Researcher: The site mixes acidic side chains with small nonpolar ones and prolines, along helices and loops. A binder has to cover the greasy parts without stranding the charges. The target is a TfoX N-terminal domain-containing protein from Actinomycetes, and the binder is a nanobody, numbered sequentially along its chain.

Target: MAYDEQLAARVRELVPPGTAETRMFGGLAFMVNTHMALSLSGDGLLVRVDDPEAAAARGAEEMRMGERVMTGFMRVPAAALATDDALAGWVGPAVAEAQATPPKVRKTPKTPRRPKGSDKNG

Starting nanobody: QVQLQESGGGLVQAGGSLRLSCKASGITVSSYNMTWYRQAPGKERELVALIYSRGTTFTVDSVKGRFTISRDNVQNTVYLEMNNLKPEDTAVYYCNAWRASLGADYWGQGTQVTVSS

Co-folded model of the target and the binder:
Amino acid sequence: MAYDEQLAARVRELVPPGTAETRMFGGLAFMVNTHMALSLSGDGLLVRVDDPEAAAARGAEEMRMGERVMTGFMRVPAAALATDDALAGWVGPAVAEAQATPPKVRKTPKTPRRPKGSDKNG
Amino acid sequence: QVQLQESGGGLVQAGGSLRLSCKASGITVSSYNMTWYRQAPGKERELVALIYSRGTTFTVDSVKGRFTISRDNVQNTVYLEMNNLKPEDTAVYYCNAWRASLGADYWGQGTQVTVSS
């Protein structure tokens, strides 16, 4: 199967409104503030991390694209996502890290995209 | 009607403490994911802390160990306890209640926190 639809539904409950979904890395990516926060990867997740060593201590693994280690992301295997609490513990920080990353800026934009949370009052 | 009302902001000296409150009406806070955001002048709004409806919490690294998000289901209120405040914590703080399955994305008007040197 292309990606685990039940896992996707569980992730959707944990990402803020306005999070975009797109096909990426052979699966489904969740985009926050113009950046990928996480994606479905096989039966697990590829998650944005601030501290790879801390993530590895929690069971995350290096993610490689060919010979390169994918900087800023770690793979979380399905066994580490079995409960909703475990899933939330990976999704929440990934969303926050993507929110903290400055949004991509298009050269000479005609319709500037505002950061997540900017379509609210005041 | 859903309303989120932040309170507890103000002027405080560096090293001080404040507790922000987000009192909700029209929703039950325990049924929603609740987030505190902050926005300093000229900067993008940034996530500070969140509490998922099931109770799991997260705080960003810049405030880890200093800020704590919590929830009181009887008072229908979410708190942000802020300790060891620094001038860089100066911002308007916003409460946000959200849940994708409910199509919900509610925001308060914000409360100003100013930390002087």

Modeller: All the structures and binding effects here are computed, not measured. Each mutant is compared with the incumbent, the best design so far.

Researcher: In the binder's CDR2, Y52 lies against target L14, A88 and G92 and hydrogen-bonds to the L14 and G92 backbone. In CDR3, S101 hydrogen-bonds to target E13. True or false: Y52R with S101K changes predicted binding very little.

Modeller: False; it deteriorates sharply, and no reliable pose emerges. Arginine may be a poor substitute for a ring on this nonpolar patch, but the two mutations share the blame.

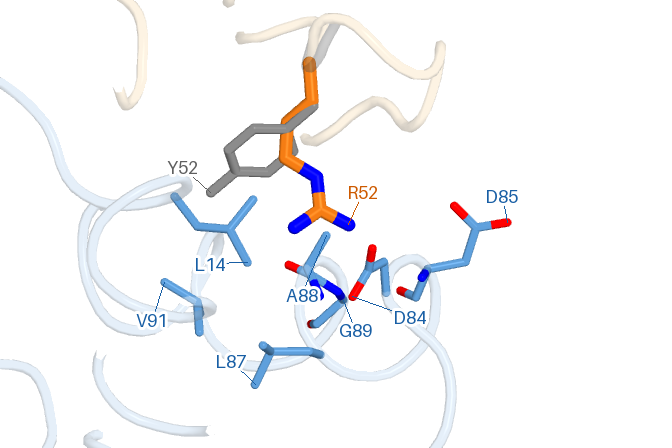
Y52R laid onto the earlier pose near target L14, A88 and V91, with the old side chain gray, the new one orange and target residues blue. In every panel, a dashed line is a polar contact in that particular model; the description keeps to bonds found in a majority of the models.

Researcher: Binder L102, in CDR3, has no consistent target contact. Does L102R improve predicted binding?

Modeller: No, it stays about the same. The arginine finds no lasting partner either, which probably explains the indifference. The pose shifts, bringing binder L47 against target Q99 and breaking the hydrogen bond from binder T56 to target D85. The starting design remains the incumbent.

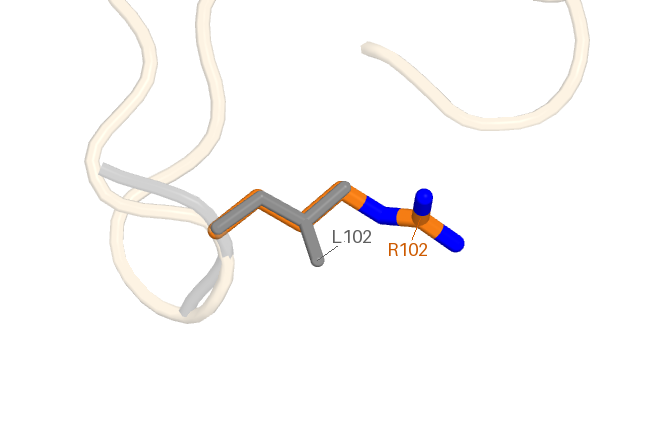
L102R, with no target residue close enough to be drawn.

Researcher: Does Y52N alone, replacing the ring that lies on target L14, A88 and G92, make a better or a worse binder?

Modeller: A much worse one, by prediction, with no trustworthy placement. Asparagine can hydrogen-bond but lacks tyrosine's reach and flat face. This patch seems to need those, which would fit the arginine result too.

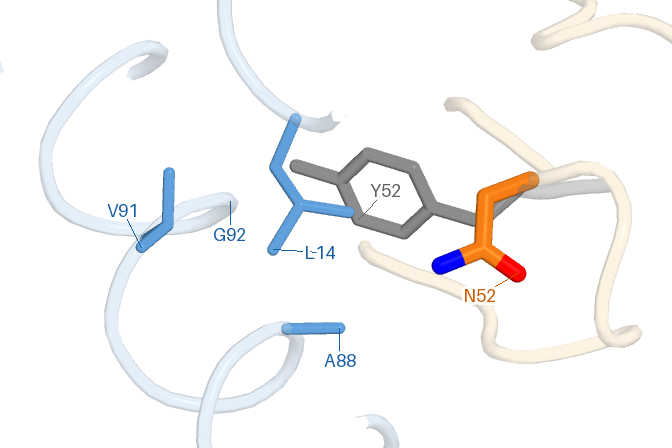
Y52N laid onto the earlier pose, with target L14, A88, V91 and G92.

Researcher: Binder L50 only grazes target G92, while W98 in CDR3 rests on target L14, V15, P16 and P17. How does L50K with W98F affect recognition?

Modeller: Predicted recognition suffers badly, and the docking becomes uncertain. The smaller ring may cover too little, or the lysine may bury an unpaired charge. This mutant cannot separate the two.

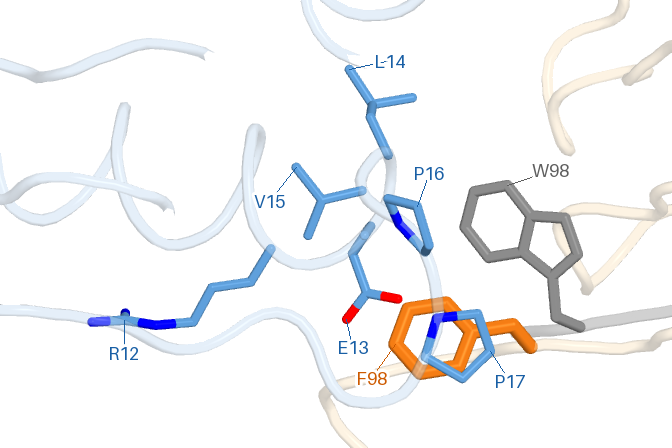
W98F beside the target stretch from R12 to P17.

Researcher: Binder N33, in CDR1, hydrogen-bonds to the backbone of target E13. Would the N33I mutant bind less well than the incumbent?

Modeller: Yes, far less well in the prediction, which settles on no pose. Isoleucine's side chain cannot hydrogen-bond, so it probably leaves that backbone group covered but unsatisfied.

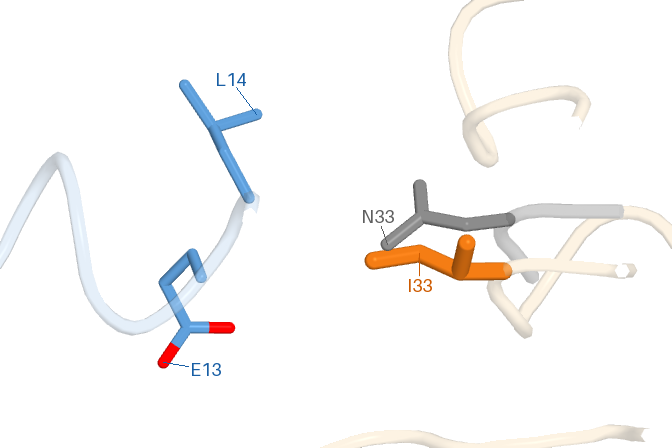
N33I with target E13 and L14.

Researcher: Is predicted binding worse or better with W98L alone, putting leucine where the indole meets target L14 through P17?

Modeller: Much worse, with no dependable complex. Leucine is still hydrophobic, so greasiness seems insufficient. Proline rings stack well on aromatic faces, and tryptophan offers the broadest.

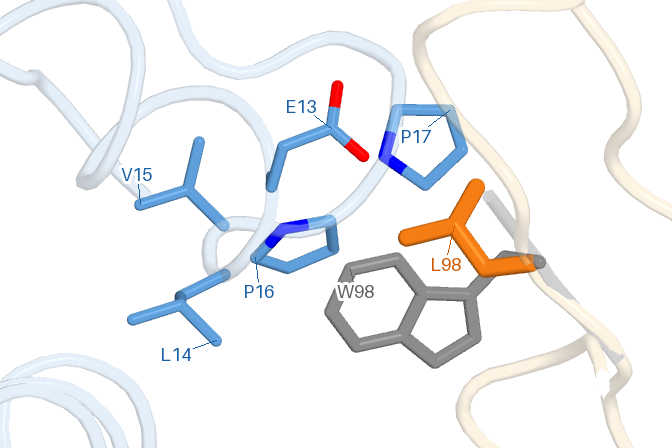
W98L laid onto the earlier pose, with target E13 through P17.

Researcher: True or false: W98G, removing the side chain that covers those same target residues, changes predicted binding very little.

Modeller: False; it falls steeply, and the binder has no clear position. Glycine presumably leaves the patch bare and may loosen CDR3 as well.

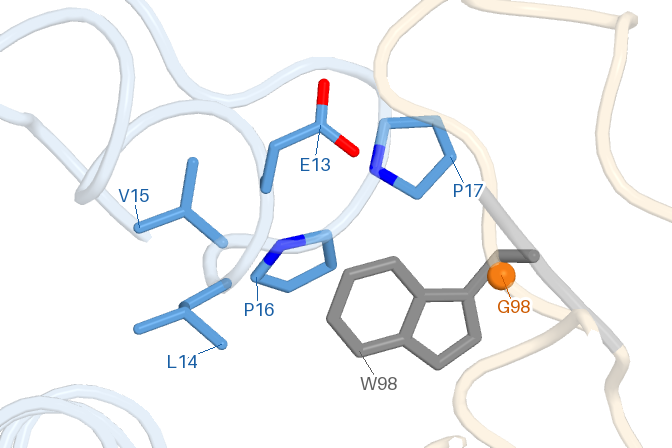
W98G laid onto the earlier pose, with target E13 through P17.

Researcher: Binder T56, in CDR2, hydrogen-bonds to target D85 and touches A88. Does T56H improve binding?

Modeller: Yes, predicted binding goes up, and this mutant becomes the incumbent. The histidine packs against both D85 and A88, without the old hydrogen bond. Binder R54 gains a salt bridge to D85 and binder L47 meets target Q99, while binder F58 leaves target A96. A polar ring plausibly suits this boundary between acidic and nonpolar surface, though the gain may come partly from the neighbours.

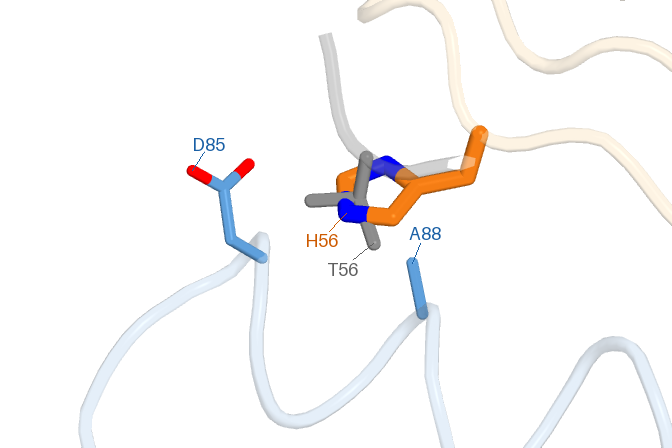
T56H with target D85 and A88.

Researcher: Binder W98 still covers target L14 through P17, and binder A100 touches target E13. Does W98E with A100L make a better or a worse binder?

Modeller: A far worse one is predicted, with no credible pose. Glutamate puts a charge on nonpolar surface, near the acidic E13. Since losing the tryptophan is already costly by itself, this says little about A100L.

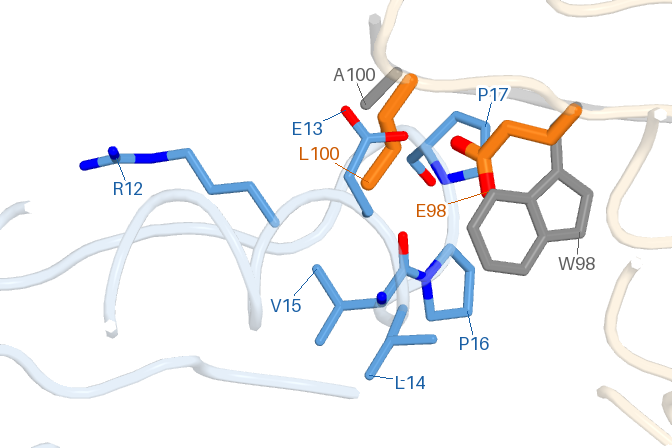
W98E and A100L laid onto the earlier pose, with target R12 through P17.

Researcher: Binder F58, in CDR2, sits on target G92 and P93, and A100 on target E13. What does F58W with A100L do to recognition?

Modeller: Modelled recognition suffers severely, and the placement is unreliable. Tryptophan may be too bulky against that helix, or leucine may fit badly beside E13. Neither is isolated here.

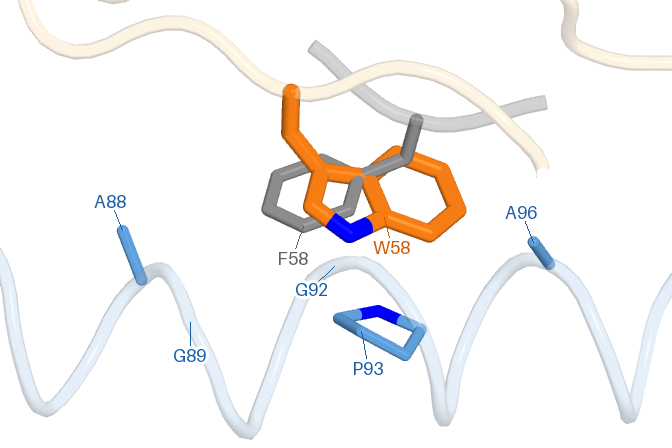
F58W with target A88, G89, G92, P93 and A96.

Researcher: Binder D105, in CDR3, touches target P17. Would the D105N mutant bind less well than the incumbent?

Modeller: No, it is expected to bind about as well. The pose moves, but asparagine keeps the P17 contact, which probably depends more on shape than on charge. The incumbent stays.

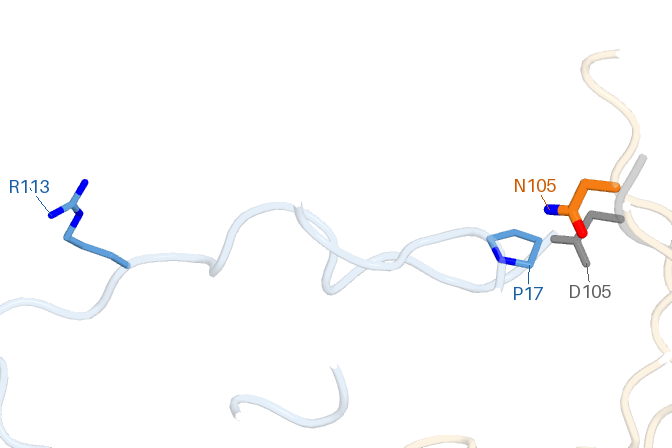
D105N with target P17 and R113.

Researcher: Binder A100 touches target E13, and binder S101 hydrogen-bonds to it, including through backbone. Is predicted binding worse or better with A100Y and S101V?

Modeller: Better, and both mutations join T56H in the incumbent. In a shifted pose, Y100 spreads over target R12, V15, P16 and T19 and hydrogen-bonds to E21, while V101 lies against R12 and E13. Binder R54 moves its salt bridge from target D85 to D84, H56 hydrogen-bonds to D85 and reaches G89, and binder L47 leaves target Q99. The added packing probably outweighs the serine's lost bonds, although the credit belongs to the pair.

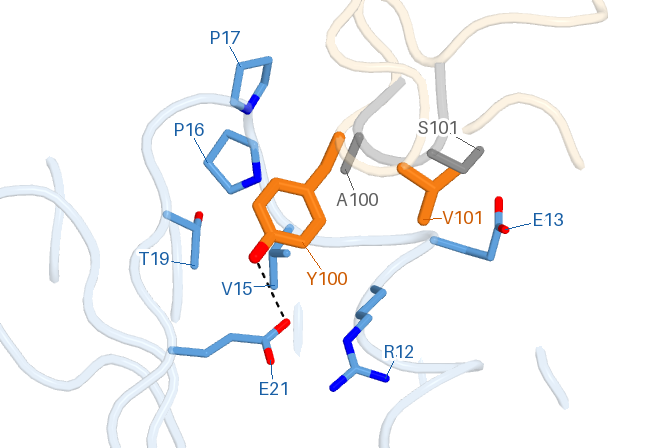
A100Y and S101V, with the old binder laid onto the new pose, near target R12, E13, V15, P16, T19 and E21.

Researcher: In this incumbent, binder D105 still touches target P17. True or false: D105N now changes predicted binding very little.

Modeller: False; it deteriorates, so the aspartate stays. The P17 contact survives, but the pose shifts. Binder Y37, R54 and H56 lose their polar links to target Q99, D84 and D85, respectively. Binder L47 and V60 meet Q99, and binder D61 approaches the like-charged target E97. The cost seems to lie in this rearrangement, and the local contact does not explain why it happens in this background.

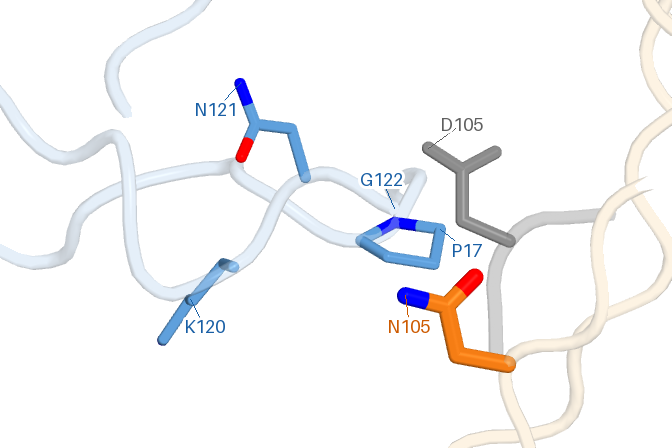
D105N with target P17, K120, N121 and G122.

Researcher: Binder W98 lies on target L14 through P17, now with Y100 alongside. Does W98L improve binding here?

Modeller: No, predicted binding is far worse, and again no convincing pose appears. The nearby tyrosine apparently cannot make up for the indole.

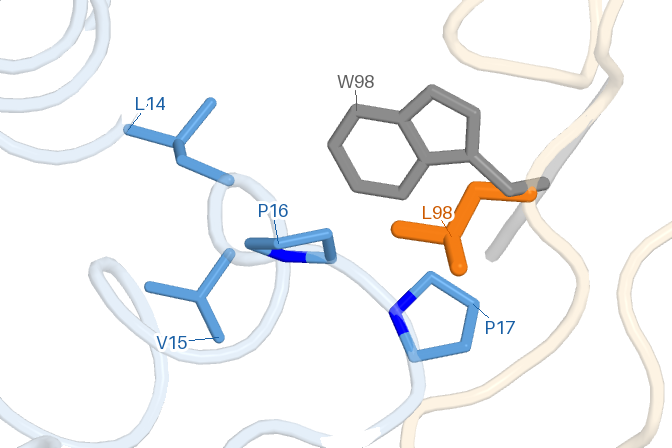
W98L laid onto the earlier pose, with target L14, V15, P16 and P17.

Researcher: Binder R99, in CDR3, forms a salt bridge with target E13. Does R99L make a better or a worse binder?

Modeller: A better one, by prediction, and it becomes the incumbent. The leucine makes no consistent target contact. Instead, binder R54 picks up a salt bridge to E13, and Y100 adds a hydrogen bond to the backbone of target T19. Binder Y52, H56 and V101 give up packing on target G92, G89 and E13, respectively. The benefit looks indirect: E13 still has a partner, and CDR3 may settle more favorably.

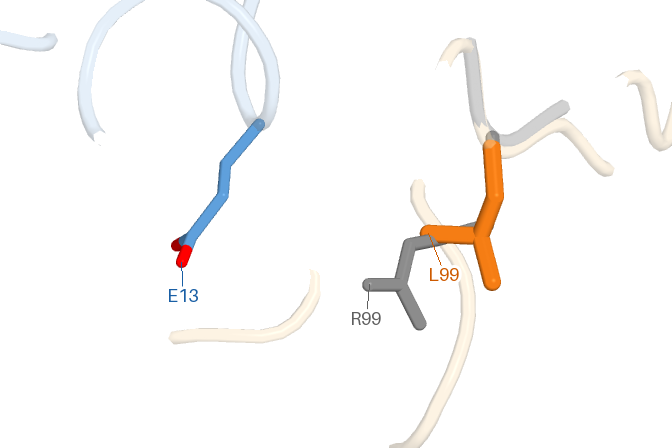
R99L with target E13.

Researcher: Binder Y100 covers target R12, V15, P16 and T19, hydrogen-bonding to E21 and the T19 backbone. How does Y100N affect recognition?

Modeller: Predicted recognition suffers greatly. Asparagine hydrogen-bonds to the R12 and V15 backbone, but the ring's packing is gone and the pose shifts. Binder Y37, R54 and F58 lose their links to target Q99, E13 and A96, respectively, while binder L47 and Y52 regain target Q99 and G92. The new bonds apparently cannot replace the ring's coverage and reach.

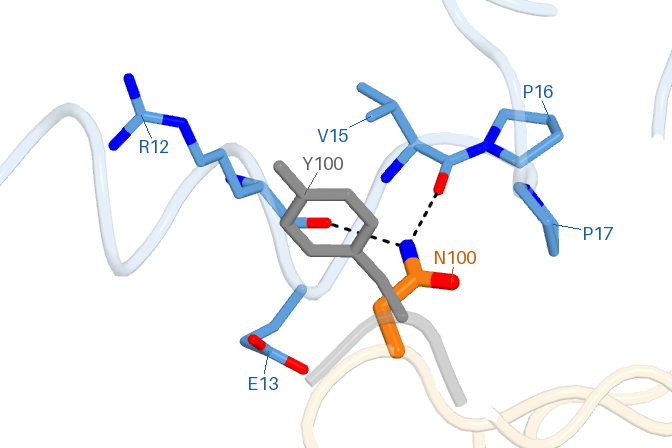
Y100N, with the old binder laid onto the new pose, near target R12, E13, V15, P16 and P17.

Researcher: Would Y100D, replacing that same ring and its bonds to target T19 and E21, bind less well than the incumbent?

Modeller: Yes, far less well in the model, with no secure pose. Aspartate lacks the ring, as asparagine does, and its charge may also be repelled by target E13 and E21.

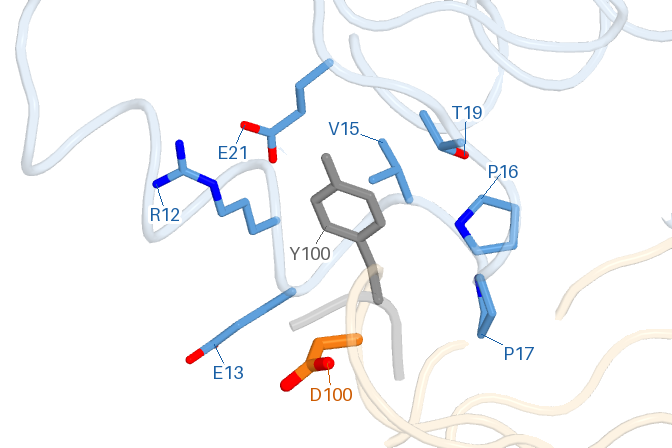
Y100D with target R12, E13, V15, P16, T19 and E21.

Researcher: Which design comes out best overall?

Modeller: The one carrying T56H, R99L, A100Y and S101V. It is predicted to bind far better than the start, with a confidently modelled interface.

Final nanobody: QVQLQESGGGLVQAGGSLRLSCKASGITVSSYNMTWYRQAPGKERELVALIYSRGHTFTVDSVKGRFTISRDNVQNTVYLEMNNLKPEDTAVYYCNAWLYVLGADYWGQGTQVTVSS

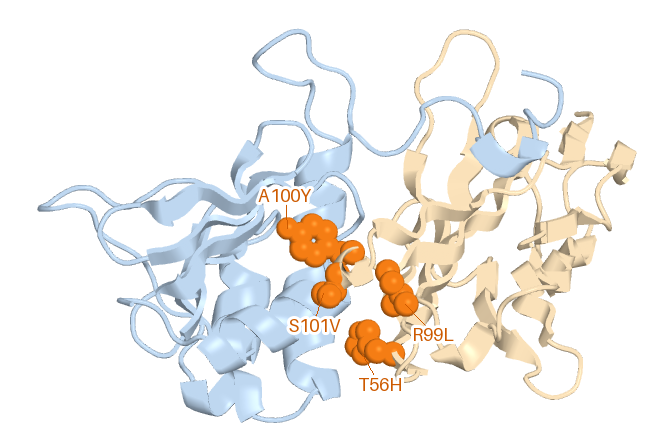
The final complex, with the target pale blue, the binder pale orange and the side chains that differ from the start as orange spheres.

Researcher: What does this target want from a binder?

Modeller: The predictions favor broad aromatic side chains on its nonpolar patches: binder W98 over target L14 through P17, Y52 against L14 and A88, and Y100 across R12, V15, P16 and T19, with its hydroxyl available for hydrogen bonding. They also favor a small polar amide at binder position 33 for the target's E13 backbone.

The acidic residues are best served from CDR2, with binder R54 pairing with target E13 and D84, and H56 with D85. Binder position 99 does better as leucine than arginine, and valine at 101 works alongside Y100. Binder F58 on target P93 and A96, and framework contacts with target Q99, R113 and P115, complete the interface, though their individual worth is untested.

The predictions argue against shrinking those three key aromatics, replacing them with charged residues, or making position 33 hydrophobic. Adding a charge at binder position 102, which has no steady partner, brings no computed gain. Aspartate is the safer choice at 105, where a mutation that looks harmless in one background is costly in another.